# Substitutions in a minibinder against a Pyramidobacter DUF2922 protein

A phenylalanine in a loop just beyond a helix was the landmark of this site on the target, a DUF2922 domain-containing protein from Pyramidobacter. The binder was a helical miniprotein of 85 residues. All structures and binding effects described here were computed, not measured.

Target sequence: MPKTLAMKFGLASGGKRTISVSDVKDDLNAETVTGCMNAIVGAGAAFDDALTGALKAEVTERTTTVLLDNE

Starting binder: MISLEELIDQFEKANNLGLPDPAVIDKAAAAMVITQHILGNSDYPPDVTLDDAFRLDPDRVEEARRLIRERVRRHLAAKAAAASQ

The predicted pose of the binder on its target:
């Protein structure tokens, strides 16, 4: 089942933005994601409203269990 | 495998890539490649720097650079068109 990582960043304006990445590896941990987000912040000046800090990261995975199938 | 082009699209949706400075574009390209490797099934350690990306995977950095330049050109053209109205 594919996992999606949502990374929330602070902006120079004081706002917030979320970058979502699909198909991330299964064994992500806080250290790995923090390293990734820090690398992105390091390039934050490339954006019109610069990324200034890492705020939150969430991984989402959806599963479906078939409980009945009489087709 | 995480698509480099889709990753760049997600960054662009979150905030415009509008600075044409080559050094800024280089940093963005390195960050995209590092993100692809760290979040994918890569052996990259989490403390890899942006400078390391140019050495470790220069072909992907060049592809990311090309894709980012195109998006910057598109954004600047749209901005110029809006300013002319």
């Amino acid at each position: 089942m594919p996992k999606t990582l949502a990374m929330k960043f602070g902006l120079a304006s004081g706002g917030k933005r979320t970058i979502s990445v699909s198909d991330v590896k299964d064994d992500l941990n806080a250290e790995t994601v923090t390293g990734c987000m820090n690398a992105i912040v390091g390039a934050g000046a490339a954006f019109d409203d610069a990324l200034t800090g890492a705020l939150k990261a969430e991984v989402t995975e959806r599963t479906t269990t078939v409980l009945l199938d009489n087709e | 495998m995480i698509s480099l082009e889709e990753l760049i699209d997600q960054f662009e949706k979150a905030n415009n890539l509008g600075l044409p400075d080559p050094a800024v574009i280089d940093k963005a390209a390195a960050a995209m490649v590092i993100t692809q490797h760290i979040l994918g099934n890569s052996d990259y350690p989490p403390d890899v720097t942006l400078d390391d990306a140019f050495r470790l995977d220069p072909d992907r950095v060049e592809e990311a650079r090309r894709l980012i330049r195109e998006r910057v050109r598109r954004h600047l053209a749209a901005k110029a068109a809006a300013a002319s109205q």

That landmark, target Phe47, initially met binder Phe11, Asn15 and Leu17. The binder's first helix lay against a target strand bearing Ile19 and Val21, while its second followed the target helix and reached target Lys25. Each design was made from the best one so far, called the template.

Design 1. With Asn41Asp, the predicted affinity of the binder for the target stayed about where it was. In the loop after helix 2, asparagine had only grazed target Lys25, whereas aspartate made a backbone hydrogen bond to it. Neither that bond nor a negative charge near the lysine brought an evident benefit, and the template was kept.

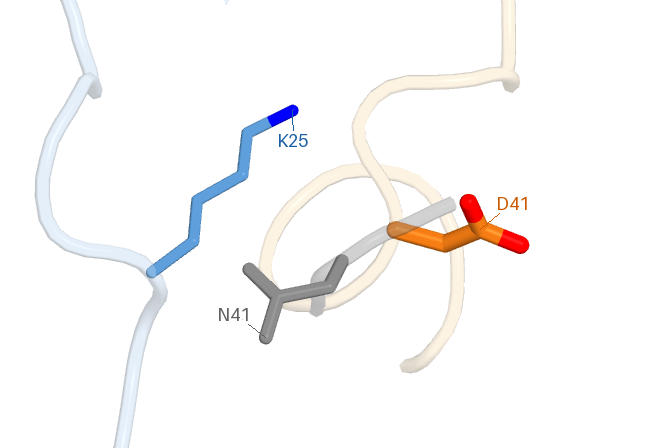
Asn41Asp beside target Lys25, with the old side chain in gray, the new one in orange and target residues in blue. Dashes in these pictures mark polar contacts in a single prediction; a bond that most other predictions lack is treated as absent in the text.

Design 2. The Ile2Trp/His75Leu form was predicted to perform worse than the template. Binder Ile2 had rested on target Val21 and Val24, and His75 in binder helix 4 had hydrogen-bonded to target Asp48. Neither replacement could be placed reliably. Tryptophan's bulk or leucine's lack of a polar side chain may have been responsible, and both were dropped.

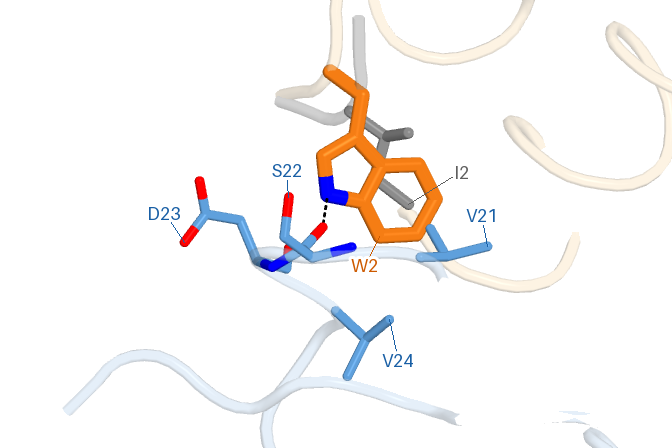
Ile2Trp near target Val21, Ser22, Asp23 and Val24.

Design 3. Gly40Phe likely favored complex formation. At the end of helix 2, glycine had scarcely reached target Lys25, but phenylalanine lay across target Val21, Asp23 and Val24. Binder Ile2 lost its contacts with both valines, so the ring apparently took over that patch and covered it more effectively. This design became the template.

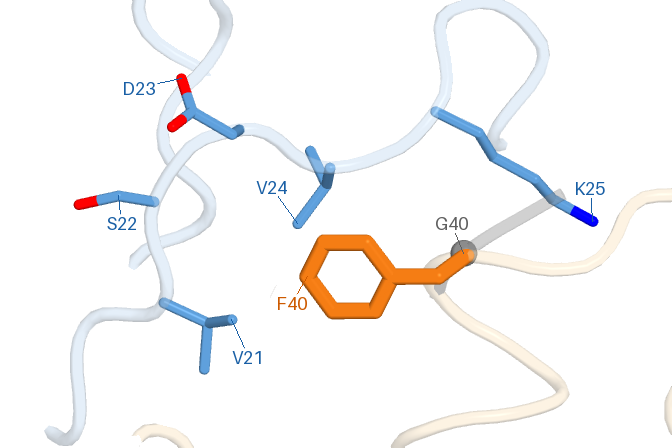
Gly40Phe with the target stretch from Val21 to Lys25.

Design 4. The computed effect of Phe11Tyr on binding was negative. From helix 1, either ring contacted target Ile19, Ile40 and Phe47, although binder Pro46 lost a contact with target Thr32. The added hydroxyl was probably costly to bury among such nonpolar neighbors. Phenylalanine was retained.

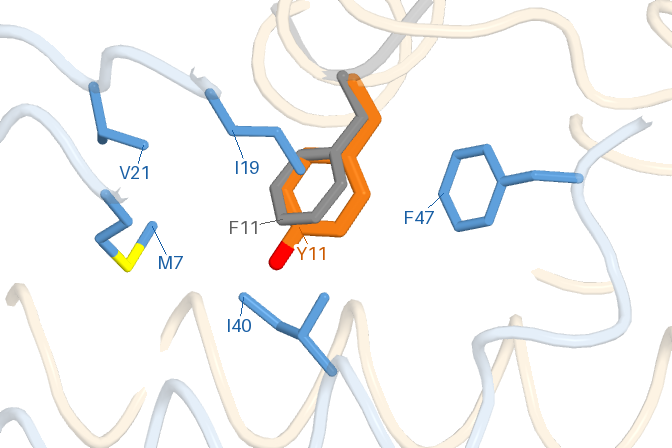
Phe11Tyr among target Met7, Ile19, Val21, Ile40 and Phe47.

Design 5. With Phe40Ala, predicted affinity fell sharply. No dependable pose emerged for alanine, but a methyl group could hardly have replaced the ring's coverage of target Val21, Asp23 and Val24. The template stood.

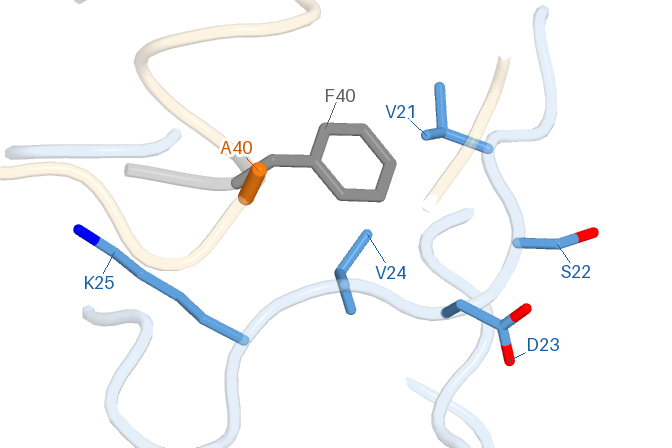
Phe40Ala alongside target residues Val21 through Lys25.

Design 6. Against the target, the Ile38Leu form was predicted to perform far better than the template. Both isomers, late in helix 2, made a backbone hydrogen bond to target Lys25 and sat against target Thr32 and Cys36, so the contacts did not explain the gain. Leucine generally suits a helix better than beta-branched isoleucine, and its shape may also have fitted more closely. It was carried forward.

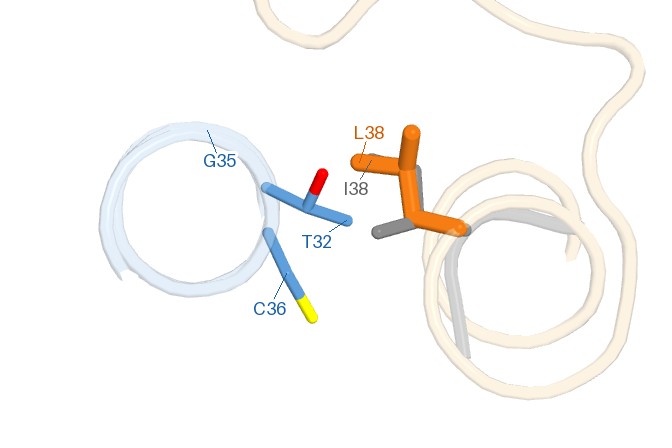
Ile38Leu facing target Thr32, Gly35 and Cys36.

Design 7. Gly18His/Phe40Gln likely disfavored complex formation. In the loop after helix 1, histidine kept glycine's backbone hydrogen bond with target Ala46 and added packing and a hydrogen bond to target Asp48. Glutamine, however, gave up the ring's packing and merely brushed target Asp23 and Lys25, while binder Asn41 lost its bond to that lysine. These losses plausibly outweighed the gains, and neither substitution was kept.

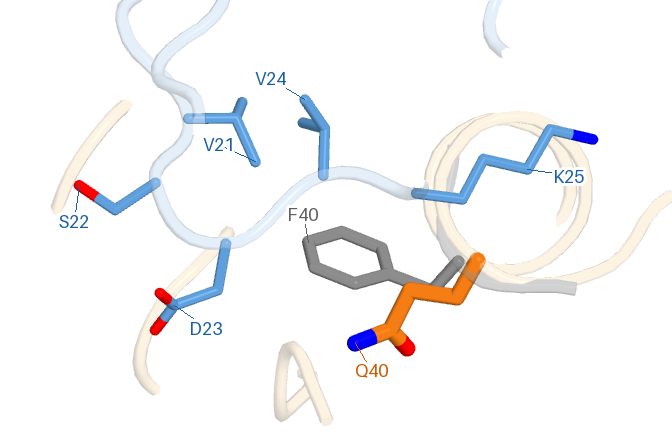
Phe40Gln next to the target segment from Val21 to Lys25.

Design 8. The modelled effect of Ala28Val on binding was negative. This helix 2 position made only marginal contact with target Ala43 and Ala46 before and after, leaving no clear cause. A larger, branched side chain may have hindered the helix's close approach. The template was unchanged.

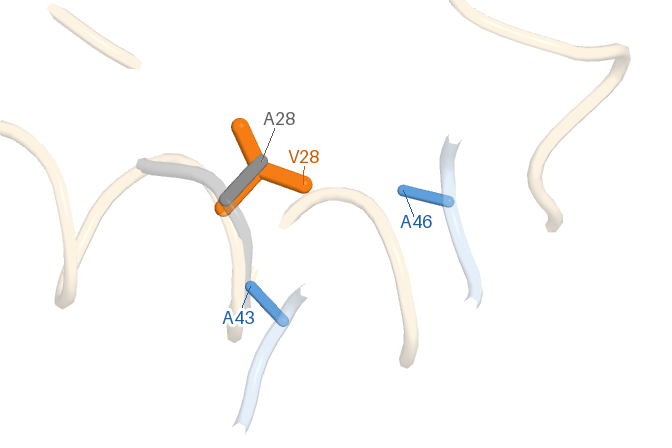
Ala28Val opposite target Ala43 and Ala46.

Design 9. With Phe11Tyr/Phe40Leu, expected affinity dropped steeply. The two phenylalanines had covered separate patches, one around target Phe47 and the other around target Val24, and neither replacement could be positioned with confidence. Tyrosine had already been unfavorable alone, and losing the second ring may have compounded the cost. The pair was discarded.

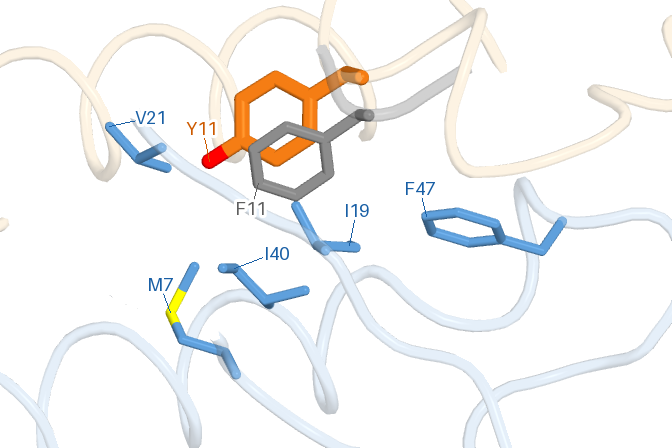
Phe11Tyr with target Met7, Ile19, Val21, Ile40 and Phe47.

Design 10. The Asn16Pro/Leu19Asn form outperformed the template in the predictions. In the loop after helix 1, proline preserved the backbone hydrogen bond with target Asp48. Position 19 lost leucine's packing and backbone bond with target Ala46 and held no consistent contact, while binder Leu17 came off target Phe47. These losses did not account for a gain, though proline may have stiffened the loop in a useful shape. Both substitutions entered the template, their separate contributions unknown.

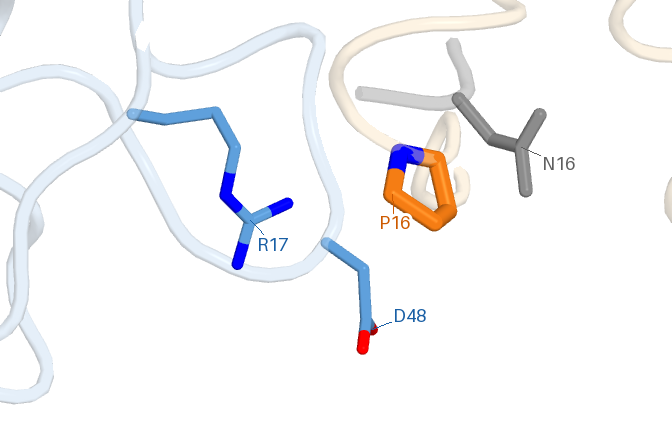
Asn16Pro near target Arg17 and Asp48.

Design 11. Asn15Val/Thr35Ile likely left complex formation about unaffected. Just past helix 1, valine still touched target Arg17 and Phe47 but lacked asparagine's hydrogen bonds to target Arg17 and the backbone of target Asp49. In helix 2, isoleucine kept threonine's contact with target Cys36 and also reached target Ile40. Added packing may have offset the lost bonds, and the pair was not adopted.

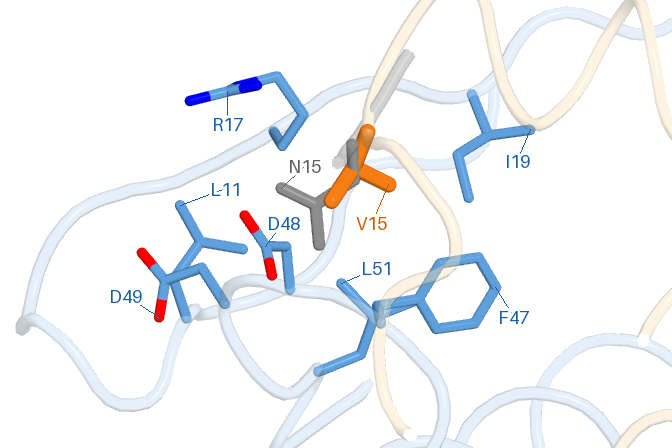
Asn15Val amid target residues including Arg17, Phe47 and Asp49.

Design 12. The predicted effect of Asn15Phe on binding was negative. The ring spread over target Arg17, Phe47, Asp48 and Asp49, but asparagine's hydrogen bonds disappeared. A large nonpolar group was probably a poor exchange at this charged edge of the site, so asparagine stayed.

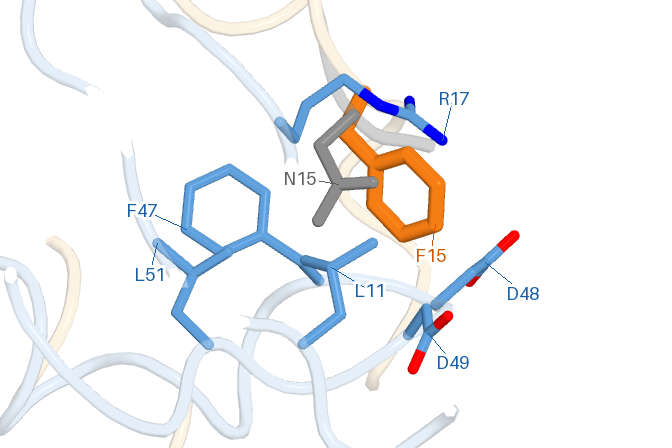
Asn15Phe with target residues including Arg17, Phe47, Asp48 and Asp49.

Design 13. With Leu7Phe/Phe40Leu, computed affinity fell a long way. Position 7 in helix 1 contacted target Val21 as either residue. Leucine at position 40 retained only target Val24 among the ring's partners, and neighboring binder Leu39 lost target Val21 and Val24. Thinner coverage of these valines was a plausible cause, although either substitution could have contributed. Neither was retained.

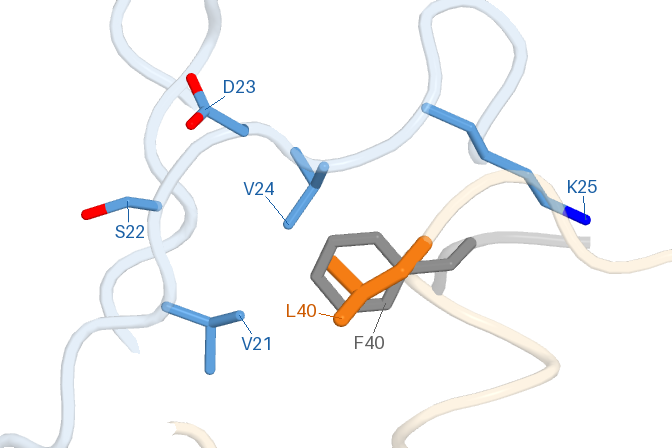
Phe40Leu beside target residues Val21 through Lys25.

Design 14. The Asn41Gly form was predicted to perform on a par with the template. This loop position lost its backbone hydrogen bond to target Lys25, and binder Ser42 also lost its bond to that lysine. As in design 1, polar contacts here seemed to matter little, perhaps because water competed for them. The template remained in place.

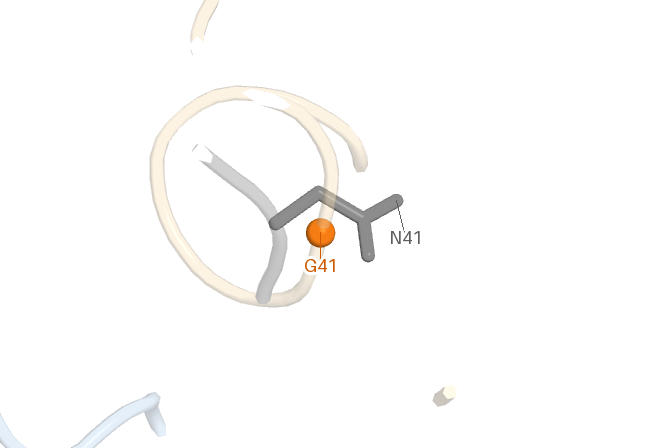
Asn41Gly, with no target residue near enough to be drawn.

Design 15. Val24Leu likely worked against complex formation. Early in helix 2, valine had rested on target Ala45 and Ala46. Leucine reached target Ala43 as well, while binder Ser42 lost its hydrogen bond to target Lys25. The alanine surface may have offered too little depth for a longer side chain, and valine was kept.

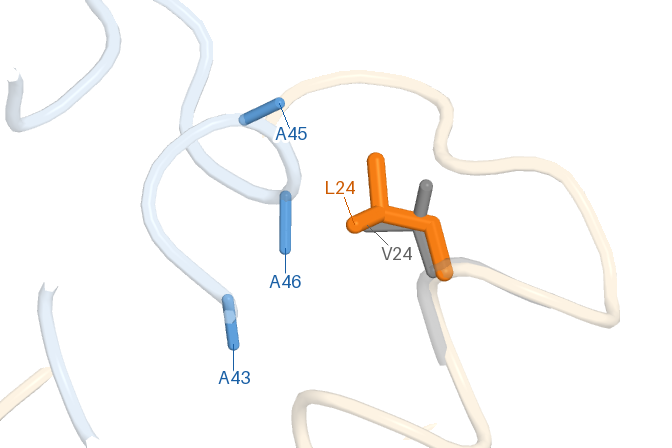
Val24Leu against target Ala43, Ala45 and Ala46.

Design 16. The expected effect of Phe11Trp/Ala14Arg on binding was negative. Both helix 1 positions lost contact with target Ile19, although tryptophan still met target Ile40 and Phe47, and arginine kept the backbone hydrogen bond to target Arg17. Binder Leu7 also left target Val21. The larger residues may have lifted the helix off the strand, and the new positive charge may have been unwelcome near the target's arginine. Both were set aside.

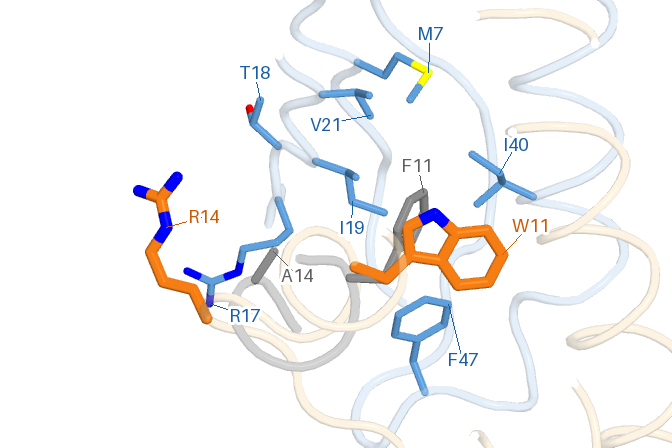
Phe11Trp/Ala14Arg among target residues including Arg17, Ile19, Ile40 and Phe47.

Design 17. With Leu17Asp/Phe40Leu, modelled affinity declined greatly. Loop residue 17, previously in only light contact, now put an aspartate against target Asp48, where like charges could repel. Leucine at position 40 only skimmed target Asp23 and Lys25, and binder Asn15 lost its hydrogen bonds. The damage may therefore have arisen at both ends of the site. The template was kept.

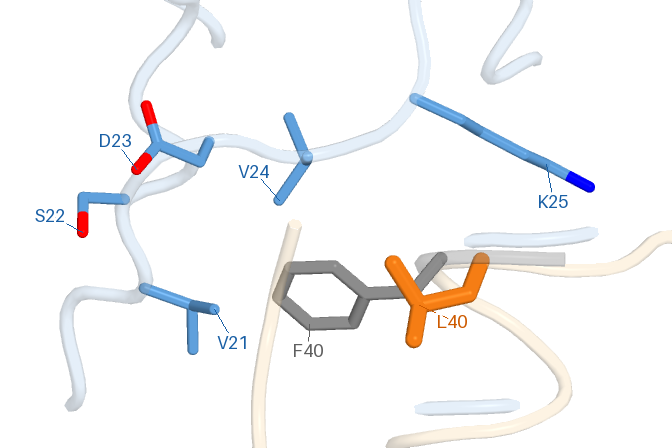
Phe40Leu and the target stretch from Val21 to Lys25.

Design 18. The Phe11Ala/Ala31Ile form fared worse than the template in the predictions. Alanine at position 11 kept target Phe47 but lost target Ile19 and Ile40. In helix 2, isoleucine settled against target Ala39, Ile40 and Ala43, which the original alanine had hardly reached. Bulk added from this side apparently did not replace the ring, and the pair was dropped.

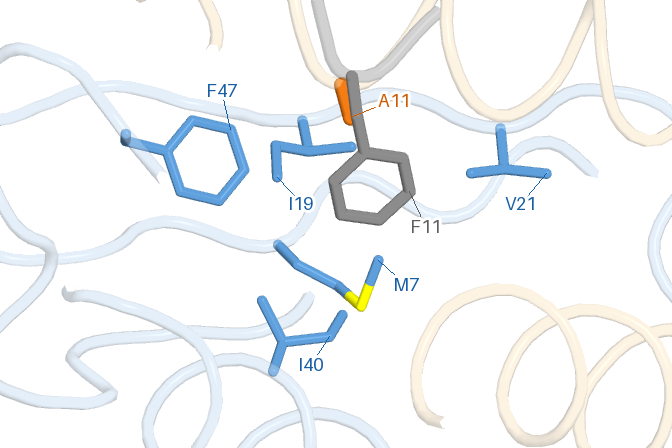
Phe11Ala facing target Met7, Ile19, Val21, Ile40 and Phe47.

Design 19. Ala28Gly likely favored complex formation. Contact with target Ala43 and Ala46 remained marginal. Elsewhere, binder Leu17 gained packing against target Ala46 and Phe47, and binder Gln10 bonded to the backbone of target Ser22, while binder Asn15 lost target Arg17 and binder Pro20 lost target Ala46. Together with the valine result, this suggested that less bulk here let the surrounding interface settle. Glycine was carried forward.

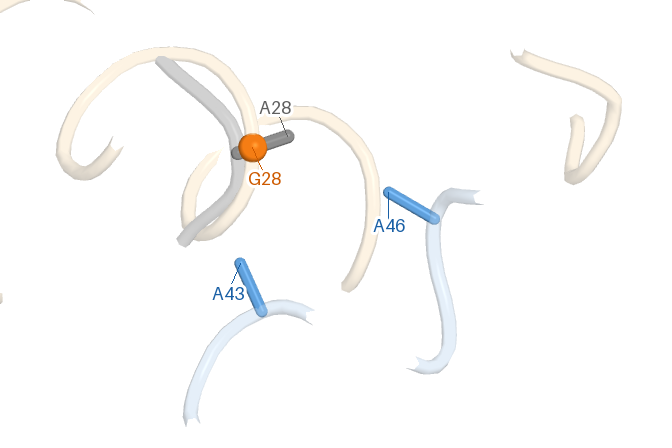
Ala28Gly opposite target Ala43 and Ala46.

Design 19 was the best overall. It carried Asn16Pro/Leu19Asn/Ala28Gly/Ile38Leu/Gly40Phe, had a confidently modelled interface, and was predicted to bind far better than the starting binder.

Final binder: MISLEELIDQFEKANPLGNPDPAVIDKGAAAMVITQHLLFNSDYPPDVTLDDAFRLDPDRVEEARRLIRERVRRHLAAKAAAASQ

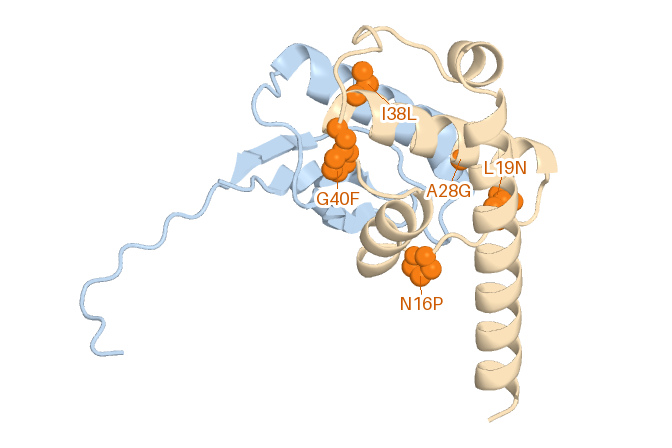
The whole final complex, with the target in pale blue, the binder in pale orange and the side chains that differ from the start as orange spheres.

The predictions favored a binder with two aromatic anchors: Phe11 against target Ile19, Ile40 and Phe47, and Phe40 across target Val21, Asp23 and Val24. Every design that replaced either ring fared worse, although only Phe11Tyr and Phe40Ala did so in isolation. Beside the second anchor, leucine was strongly preferred to isoleucine at binder position 38. Binder Leu39, never varied, contacted target Leu5, Val21, Val24, Leu28 and Cys36 and made a backbone hydrogen bond with target Lys25.

Near the target's alanine-rich helix end, smaller binder residues were favored: glycine at position 28, and valine over leucine at 24. Along the adjoining target stretch from Ala45 to Asp49, the final binder made hydrogen bonds to the backbone through Asn15, Pro16, Gly18 and Asn19, the last of which had lacked a stable contact when introduced. Binder position 41 tolerated both aspartate and glycine.

Overall, the predictions favored phenylalanine on both hydrophobic patches, leucine at binder position 38, little bulk opposite the target's alanines, and a loop able to bond to the target backbone. They argued against a hydroxyl on the binder's ring at position 11, a phenylalanine at 15, larger side chains at 24 or 28, and giving up the ring at 40.